# Changing a minibinder against a bacterial cupin

The target is a bacterial cupin: MKTRRFFVKSEDVETLAFKWGSFKVTCSPEVNGASGFSAGIVEMQPDGGHDRHNHPGAEEIIYVLAGEGEQMVEDEDGNPVVSAVTAGCTIYVPESRYHYTVNTGKEPMRVFVVYSPAGSERELRKLPDCRIVPAGPAAR

The starting binder is: MKEELEKLKEELKEIPRALRLAPSFFQKYLEERFGDNEFAKEVWEEYNDGIKKIVRPLRKIIFAIEDLIK

A model of the two together, with the target as the first chain:
Amino acid sequence: MKTRRFFVKSEDVETLAFKWGSFKVTCSPEVNGASGFSAGIVEMQPDGGHDRHNHPGAEEIIYVLAGEGEQMVEDEDGNPVVSAVTAGCTIYVPESRYHYTVNTGKEPMRVFVVYSPAGSERELRKLPDCRIVPAGPAAR
Amino acid sequence: MKEELEKLKEELKEIPRALRLAPSFFQKYLEERFGDNEFAKEVWEEYNDGIKKIVRPLRKIIFAIEDLIK
């Protein structure tokens, strides 16, 4: 019980499944009582990813855990800035800035995301193609 | 030969990169012109899907060149 407040395992949380991949929220007010930010793991299939979007009022950090991709972030003038990204890369998305990530590799791409403040992770549940897979040990 | 293939690979990567930007520019245009319009969103999704169908085989060609470099 107390361990899940501080240490959250993949099987402890539900999976938001999409055609392009999946999202597991592992830190949030709902998951473990975090108050200032939320975080989770996104997995993207080859050529998959979240199309251009923003998070009104929130900053985002994206850290590449595995795989390779391309990241776009729009600058202050709305012009796209694009870079190849690989494991070990930190991506900063300023507040409300439009961006996308796409997996350009042969294997699944995994990233750790942090939103500050918390809340942006709730919008993914509202997407029409979101399918909820309950938490459980088979979800490895 | 290896250096020439590396240069070709890097040049080819620019094409899918540019193609993936096109839906973003189109999305901005549609949003500015029509706002939150369901038909415009459907048009954009069809366009975006079309772009992905072009990008996928291009990426496979790039992967094949990478295998040749090894």

All structures here are computed models, and all binding outcomes are predictions drawn from them, not measurements.

## R to F at position 20, D to W at position 67

Binder R20, in helix 1, rests against target V102, while D67, in helix 2, forms a salt bridge with target K106. Is predicted binding lower or higher after these changes?

Lower, so the starting binder remains the working design. F20 adds contact with target Y100, but W67 finds no steady partner. The lost charge pair may outweigh the added packing.

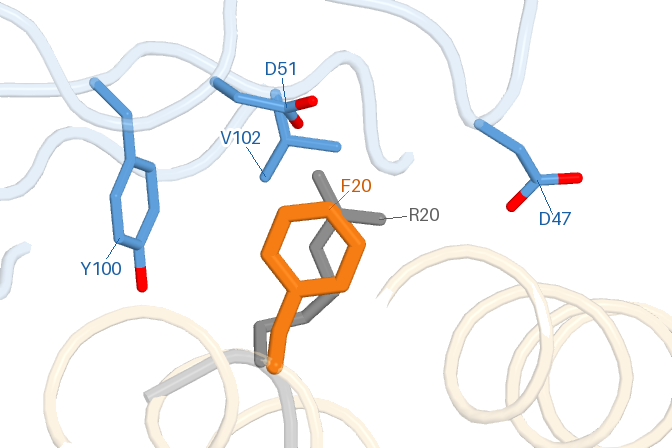
R to F at position 20 near target D51, Y100 and V102, with the old side chain gray, the new one orange and target residues blue. Each close-up shows one of several predicted models, with close polar atoms joined by dashes; the text goes by what most predictions agree on, which may be fewer bonds.

## R to K at position 20, K to L at position 28

Binder R20 touches target V102. K28, in helix 1, hydrogen-bonds to the target's G78 backbone but lies near the like-charged R52. Do these changes damage the modeled interface?

Yes, predicted binding suffers badly. K20 pairs with target D51 and meets Y100 and V102, while L28 leans on R52. Leucine's side chain cannot bond to G78, which may contribute, but the contacts hardly explain so large a drop.

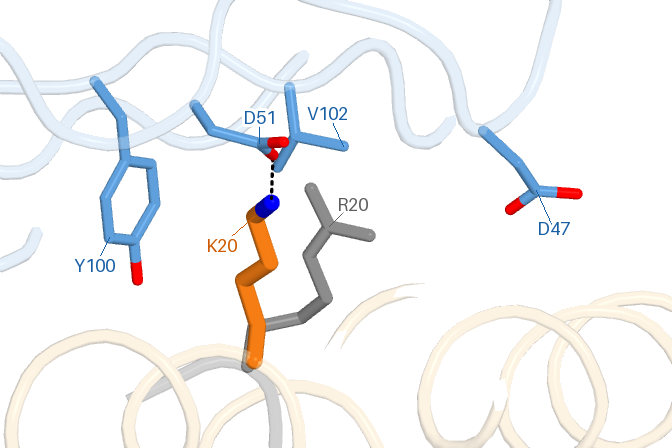
R to K at position 20 beside target D47, D51, Y100 and V102.

## R to Y at position 56, R to S at position 59

Both helix 2 arginines form salt bridges with target D47, and R59 also touches T104. Is this mutant predicted to be beneficial, detrimental or neutral?

Detrimental. Y56 lies against D47 and S59 hydrogen-bonds to it. Removing both positive charges probably leaves this acidic loop less well matched.

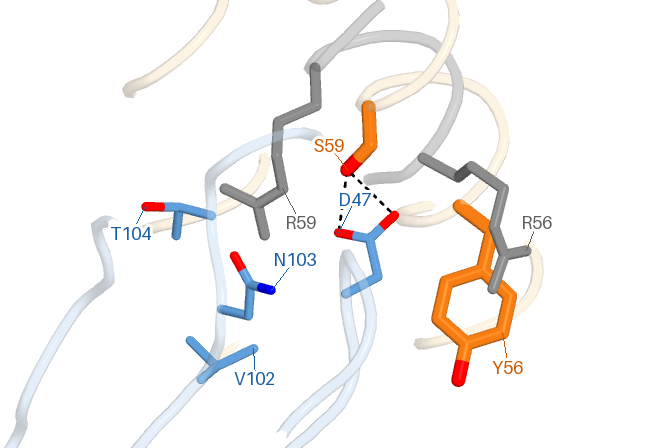
R to Y at position 56 and R to S at position 59 near target D47 and T104.

## K to Y at position 28, R to Y at position 56

Binder K28 bonds to the target's G78 backbone, and R56 pairs with D47. Is the double tyrosine mutant a stronger binder in the model?

No, it is predicted to be weaker. Y28 only grazes target R52, Y56 contacts D47 without a charge, and binder Q27 loses its hydrogen bond to R52. The rings seem poor substitutes for these polar interactions.

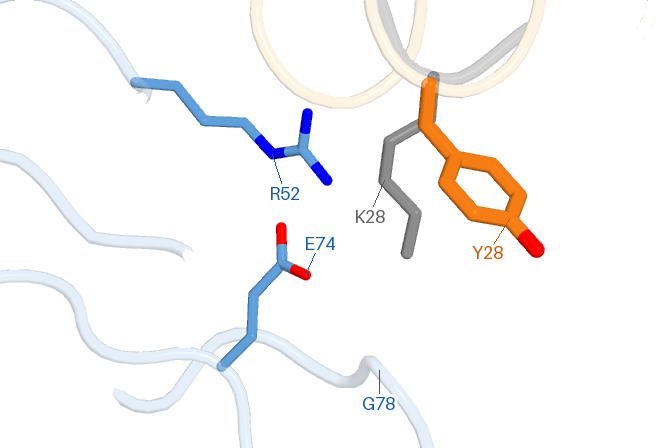
K to Y at position 28 beside target R52, E74 and G78.

## W to F at position 44, F to N at position 63

In helix 2, binder W44 sits against target D51, and F63 covers G105 and K106. Does predicted binding fall or rise?

It falls sharply. F44 has no lasting target contact, and N63 touches only K106. Both replacements are smaller, so lost surface contact is a plausible cause.

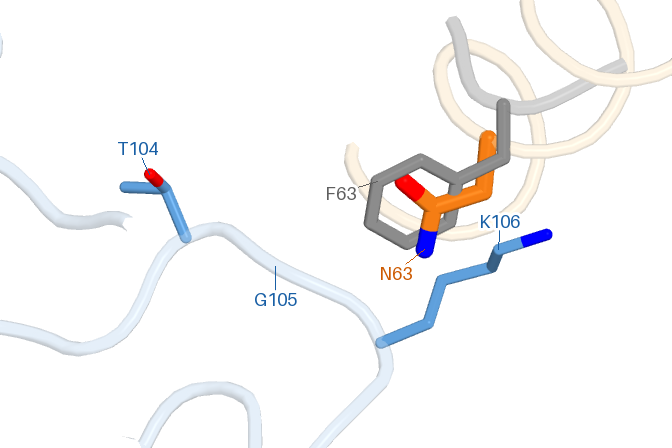
F to N at position 63 beside target T104, G105 and K106.

## S to V at position 24, F to H at position 63

Binder S24, in helix 1, touches target R52, and F63 lies over G105 and K106. Can you tell whether this mutant harms the interface?

It is predicted to benefit binding, and it becomes the working design. V24 reaches target M72 and Y100 as well as R52. H63 keeps the ring's contacts and adds a hydrogen bond to the T104 backbone. Valine plausibly suits a nonpolar patch and histidine an exposed loop, though their contributions cannot be separated. Elsewhere, binder R20 bonds to the target's D47 backbone, and L21 loses contact with Y100.

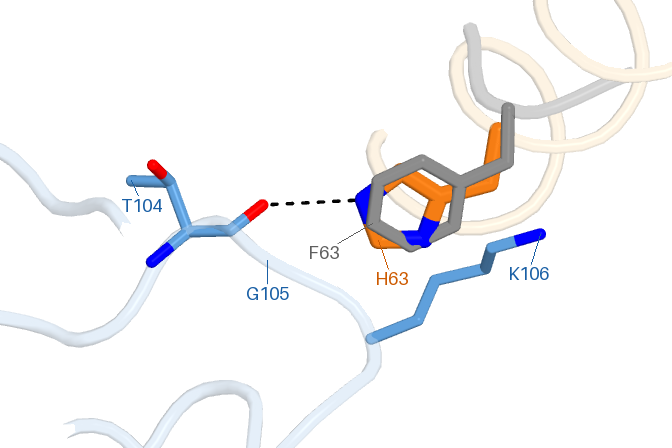
F to H at position 63 beside target T104, G105 and K106.

## F to L at position 25, K to E at position 28

Binder F25, in helix 1, rests on target P80. In the new working design, K28 touches R52, pairs with E74 and bonds to G78. Which describes the predicted effect: beneficial, detrimental or neutral?

Detrimental. L25 loses steady contact with the target. E28 gains a salt bridge with R52 but gives up G78 and sits near the acidic E74, so reversing the charge probably trades an attraction for a repulsion there.

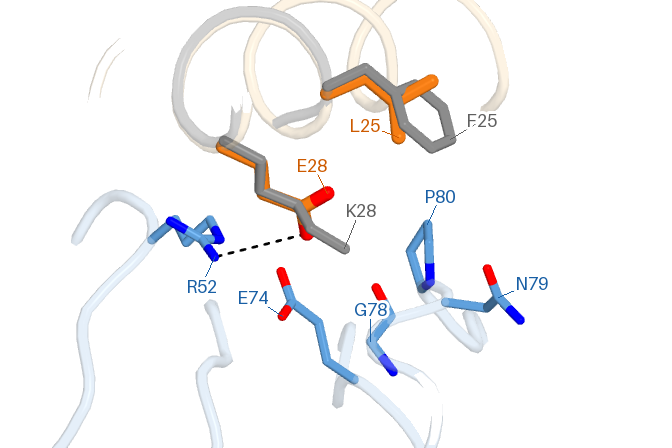
F to L at position 25 and K to E at position 28 near target R52, E74, G78 and P80.

## N to V at position 48, R to Q at position 59

Binder N48, in helix 2, hydrogen-bonds to target D51, while R59 pairs with D47 and touches T104. Is this mutant expected to bind more strongly?

No, weaker binding is predicted. V48 scarcely reaches D51, and Q59 gives up D47 while bonding to the T104 backbone. Each aspartate loses a polar partner, a plausible cost.

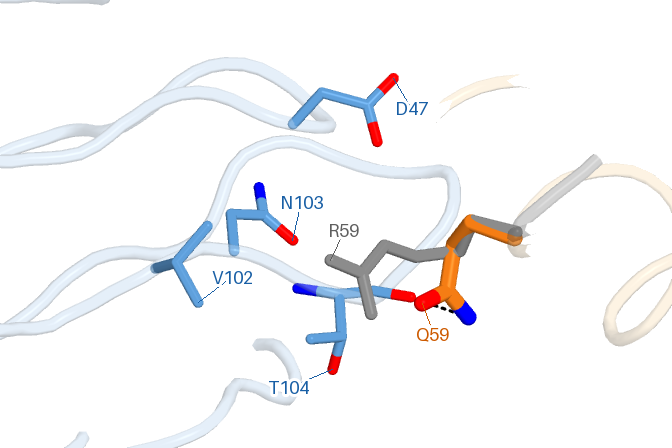
R to Q at position 59 near target D47 and T104.

## E to R at position 31, N to R at position 48

Binder E31, in helix 1, forms a salt bridge with target R52, and N48 bonds to D51. Is modeled binding lower or higher with both arginines?

Much lower. R48 pairs with D51 and R31 hydrogen-bonds to target Y98, but R31 also puts a positive charge beside R52. That repulsion may outweigh the gains.

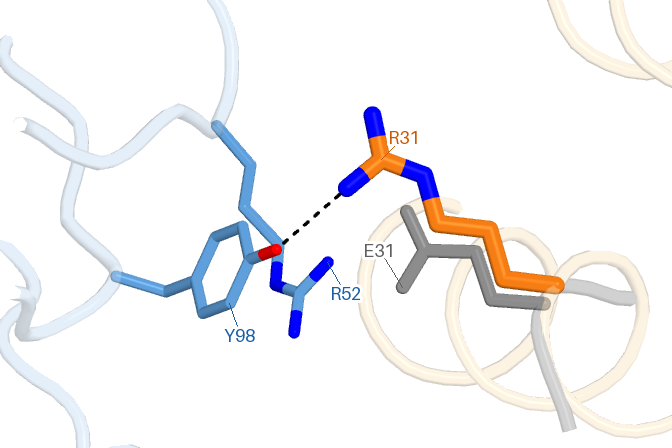
E to R at position 31 beside target R52 and Y98.

## L to Y at position 21, R to K at position 59

Binder L21, in helix 1, nestles against target P80 and V82, while R59 meets D47 and T104. Would you expect these changes to damage the interface?

Yes, predicted binding suffers severely. The model cannot place the binder reliably, so new contacts cannot be read. Lysine keeps the positive charge, making the bulky tyrosine the more tempting suspect.

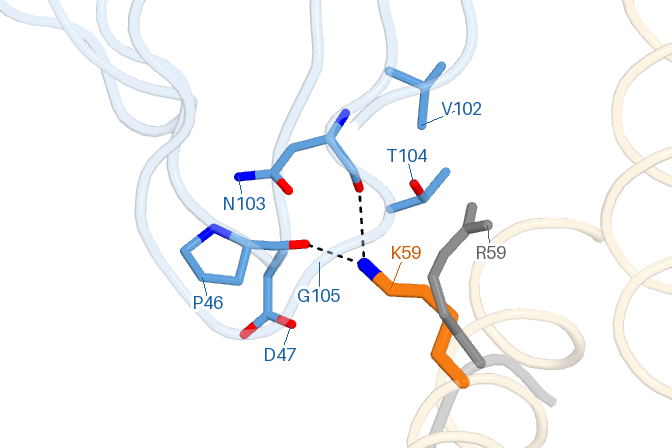
R to K at position 59 near target D47 and T104.

## L to I at position 21, K to D at position 28

Binder L21 touches target P80 and V82, and K28 engages R52, E74 and G78. Would you call the predicted effect beneficial, detrimental or neutral?

Strongly detrimental. I21 keeps both contacts. D28, like glutamate before it, pairs with R52 but lies near E74 and loses G78. An acid again looks unsuitable here, although isoleucine's different branching could also matter.

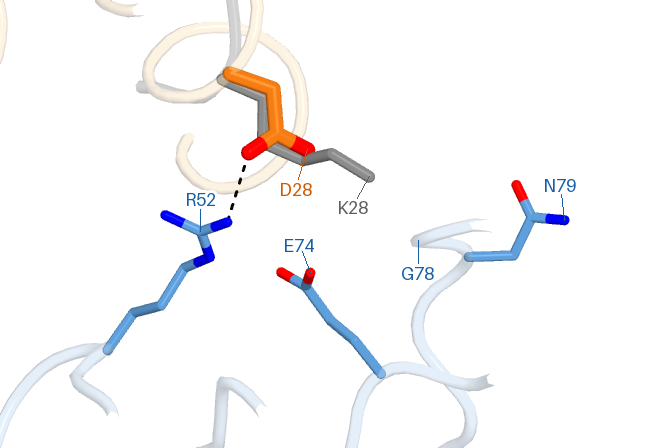
K to D at position 28 beside target R52, E74 and G78.

## R to H at position 59, H to Q at position 63

Binder R59 pairs with target D47 and touches T104. H63 bonds to the T104 backbone and covers G105 and K106. Does this mutant bind more strongly in the model?

No, it is predicted to be weaker. Both new residues bond to the T104 backbone, but H59 loses D47 and Q63 loses G105. Hydrogen bonding alone may not replace a ring lying over this loop.

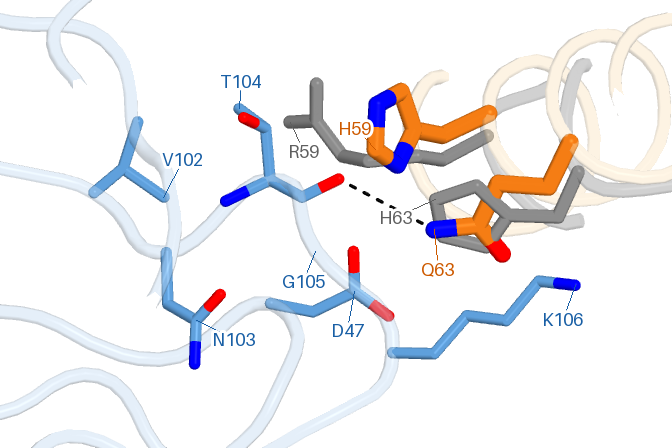
R to H at position 59 and H to Q at position 63 near target D47, T104, G105 and K106.

## L to Y at position 21, N to Q at position 48

Binder L21 sits against target P80 and V82, and N48 bonds to D51. Does predicted binding go down or up?

Far down, again with no trustworthy placement of the binder. Both mutants with this problem share Y21, suggesting that tyrosine crowds the site, though it never appears alone.

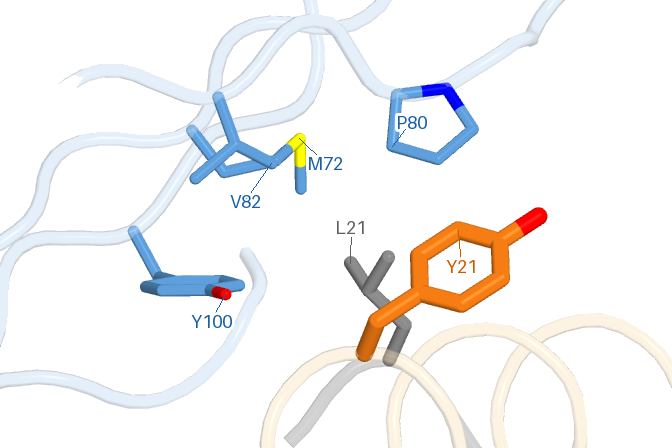
L to Y at position 21 among target M72, P80, V82 and Y100.

## R to I at position 17, R to Q at position 59

Binder R17, in helix 1, pairs with target E70 and touches V82, while R59 meets D47 and T104. Does removing both arginines hurt the modeled interface?

No, predicted binding holds about level, and the working design stays. I17 only brushes E70 and V82, and Q59 keeps just T104. Binder R20 now pairs with E70, perhaps compensating. Neither original salt bridge seems indispensable, which points toward V48 in the earlier mutant containing Q59.

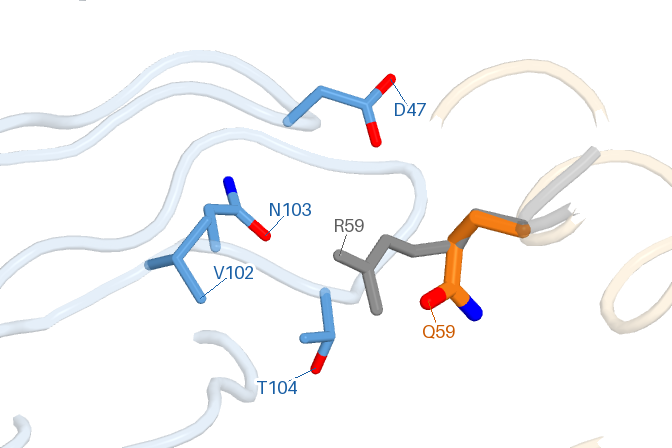
R to Q at position 59 near target D47, V102 and T104.

## R to Y at position 56, H to F at position 63

In the working design, R56 makes only slight contact with target D47, while H63 bonds to T104 and covers G105 and K106. Beneficial, detrimental or neutral in the prediction?

Detrimental. Y56 rests against D47, and F63 keeps the packing but cannot form histidine's hydrogen bond. That fits a preference for histidine, yet every mutant containing Y56 fares worse, so either change could be responsible.

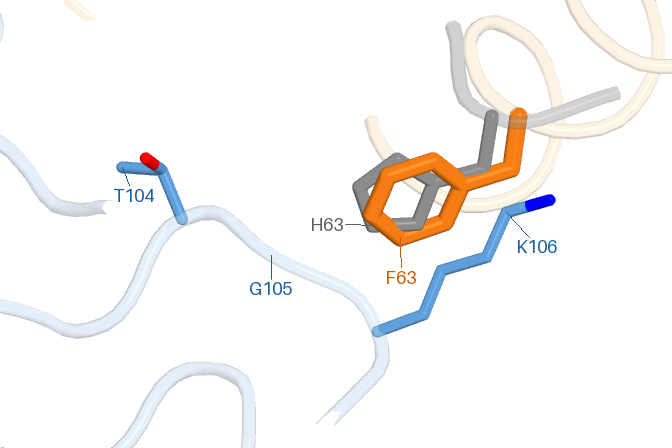
H to F at position 63 beside target T104, G105 and K106.

## F to M at position 25, Q to R at position 27

In helix 1, binder F25 touches target P80 and Q27 hydrogen-bonds to R52. Is this mutant a stronger predicted binder?

No, a weaker one. M25 keeps the proline contact, but R27 replaces a hydrogen bond with a like charge near R52. As at position 31, repulsion is a likely cost.

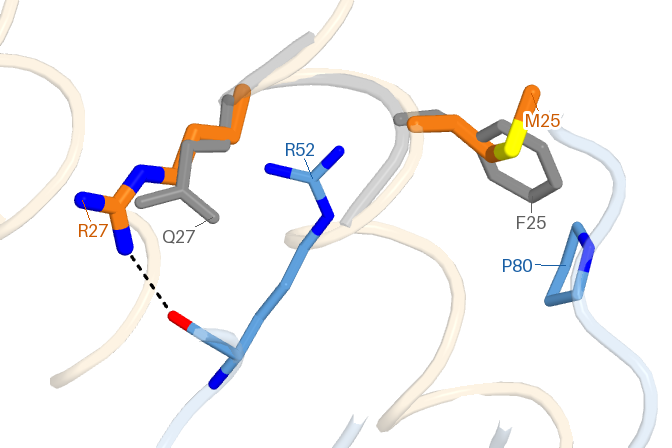
F to M at position 25 and Q to R at position 27 beside target R52 and P80.

## R to M at position 20, K to Q at position 28

Binder R20 touches target V102 and bonds to the D47 backbone, while K28 engages R52, E74 and G78. Is predicted binding lower or higher?

Higher, and this mutant becomes the working design. M20 lies against Y100 and V102, while Q28 hydrogen-bonds to E74 and the G78 backbone. F20 and K20 also reach Y100, so that contact alone does not explain the gain. Glutamine is the only replacement at position 28 that keeps the G78 bond, and it brings no charge near R52, though methionine may share the credit.

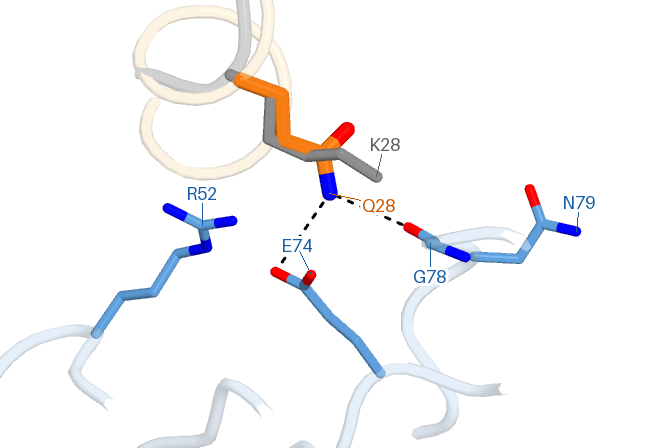
K to Q at position 28 beside target R52, E74 and G78.

## What this target wants from a binder

The best design carries M20, V24, Q28 and H63, and is predicted, with a confidently modeled interface, to bind far better than the starting binder: MKEELEKLKEELKEIPRALMLAPVFFQQYLEERFGDNEFAKEVWEEYNDGIKKIVRPLRKIIHAIEDLIK

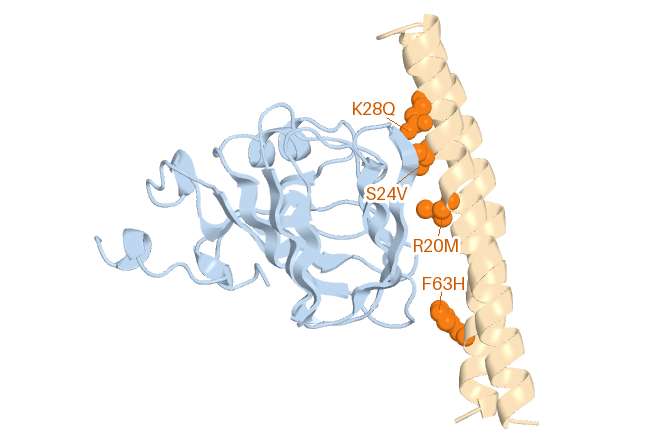
The whole final complex, with the target pale blue, the binder pale orange and side chains that differ from the start as orange spheres.

Because the changes come in pairs, preferences at single positions are inferences. On helix 1, the predictions favor nonpolar side chains at binder positions 20, 21, 24 and 25, facing target M72, P80, V82, Y100 and V102, with methionine, leucine, valine and phenylalanine the best combination tried. Target R52 suits binder Q27 and E31, and position 28 favors a neutral hydrogen-bonding side chain that reaches E74 and G78.

On helix 2, the predictions favor keeping W44, N48 and K52 around target D51, arginines near D47, histidine at position 63 against the T104 to K106 loop, and D67 opposite K106. Binder R17 and R59 appear replaceable, at least together.

They disfavor positive charges at binder positions 27 and 31, acids or hydrophobic residues at 28, tyrosine at 21 or 56, and giving up the ring at 25 or 63.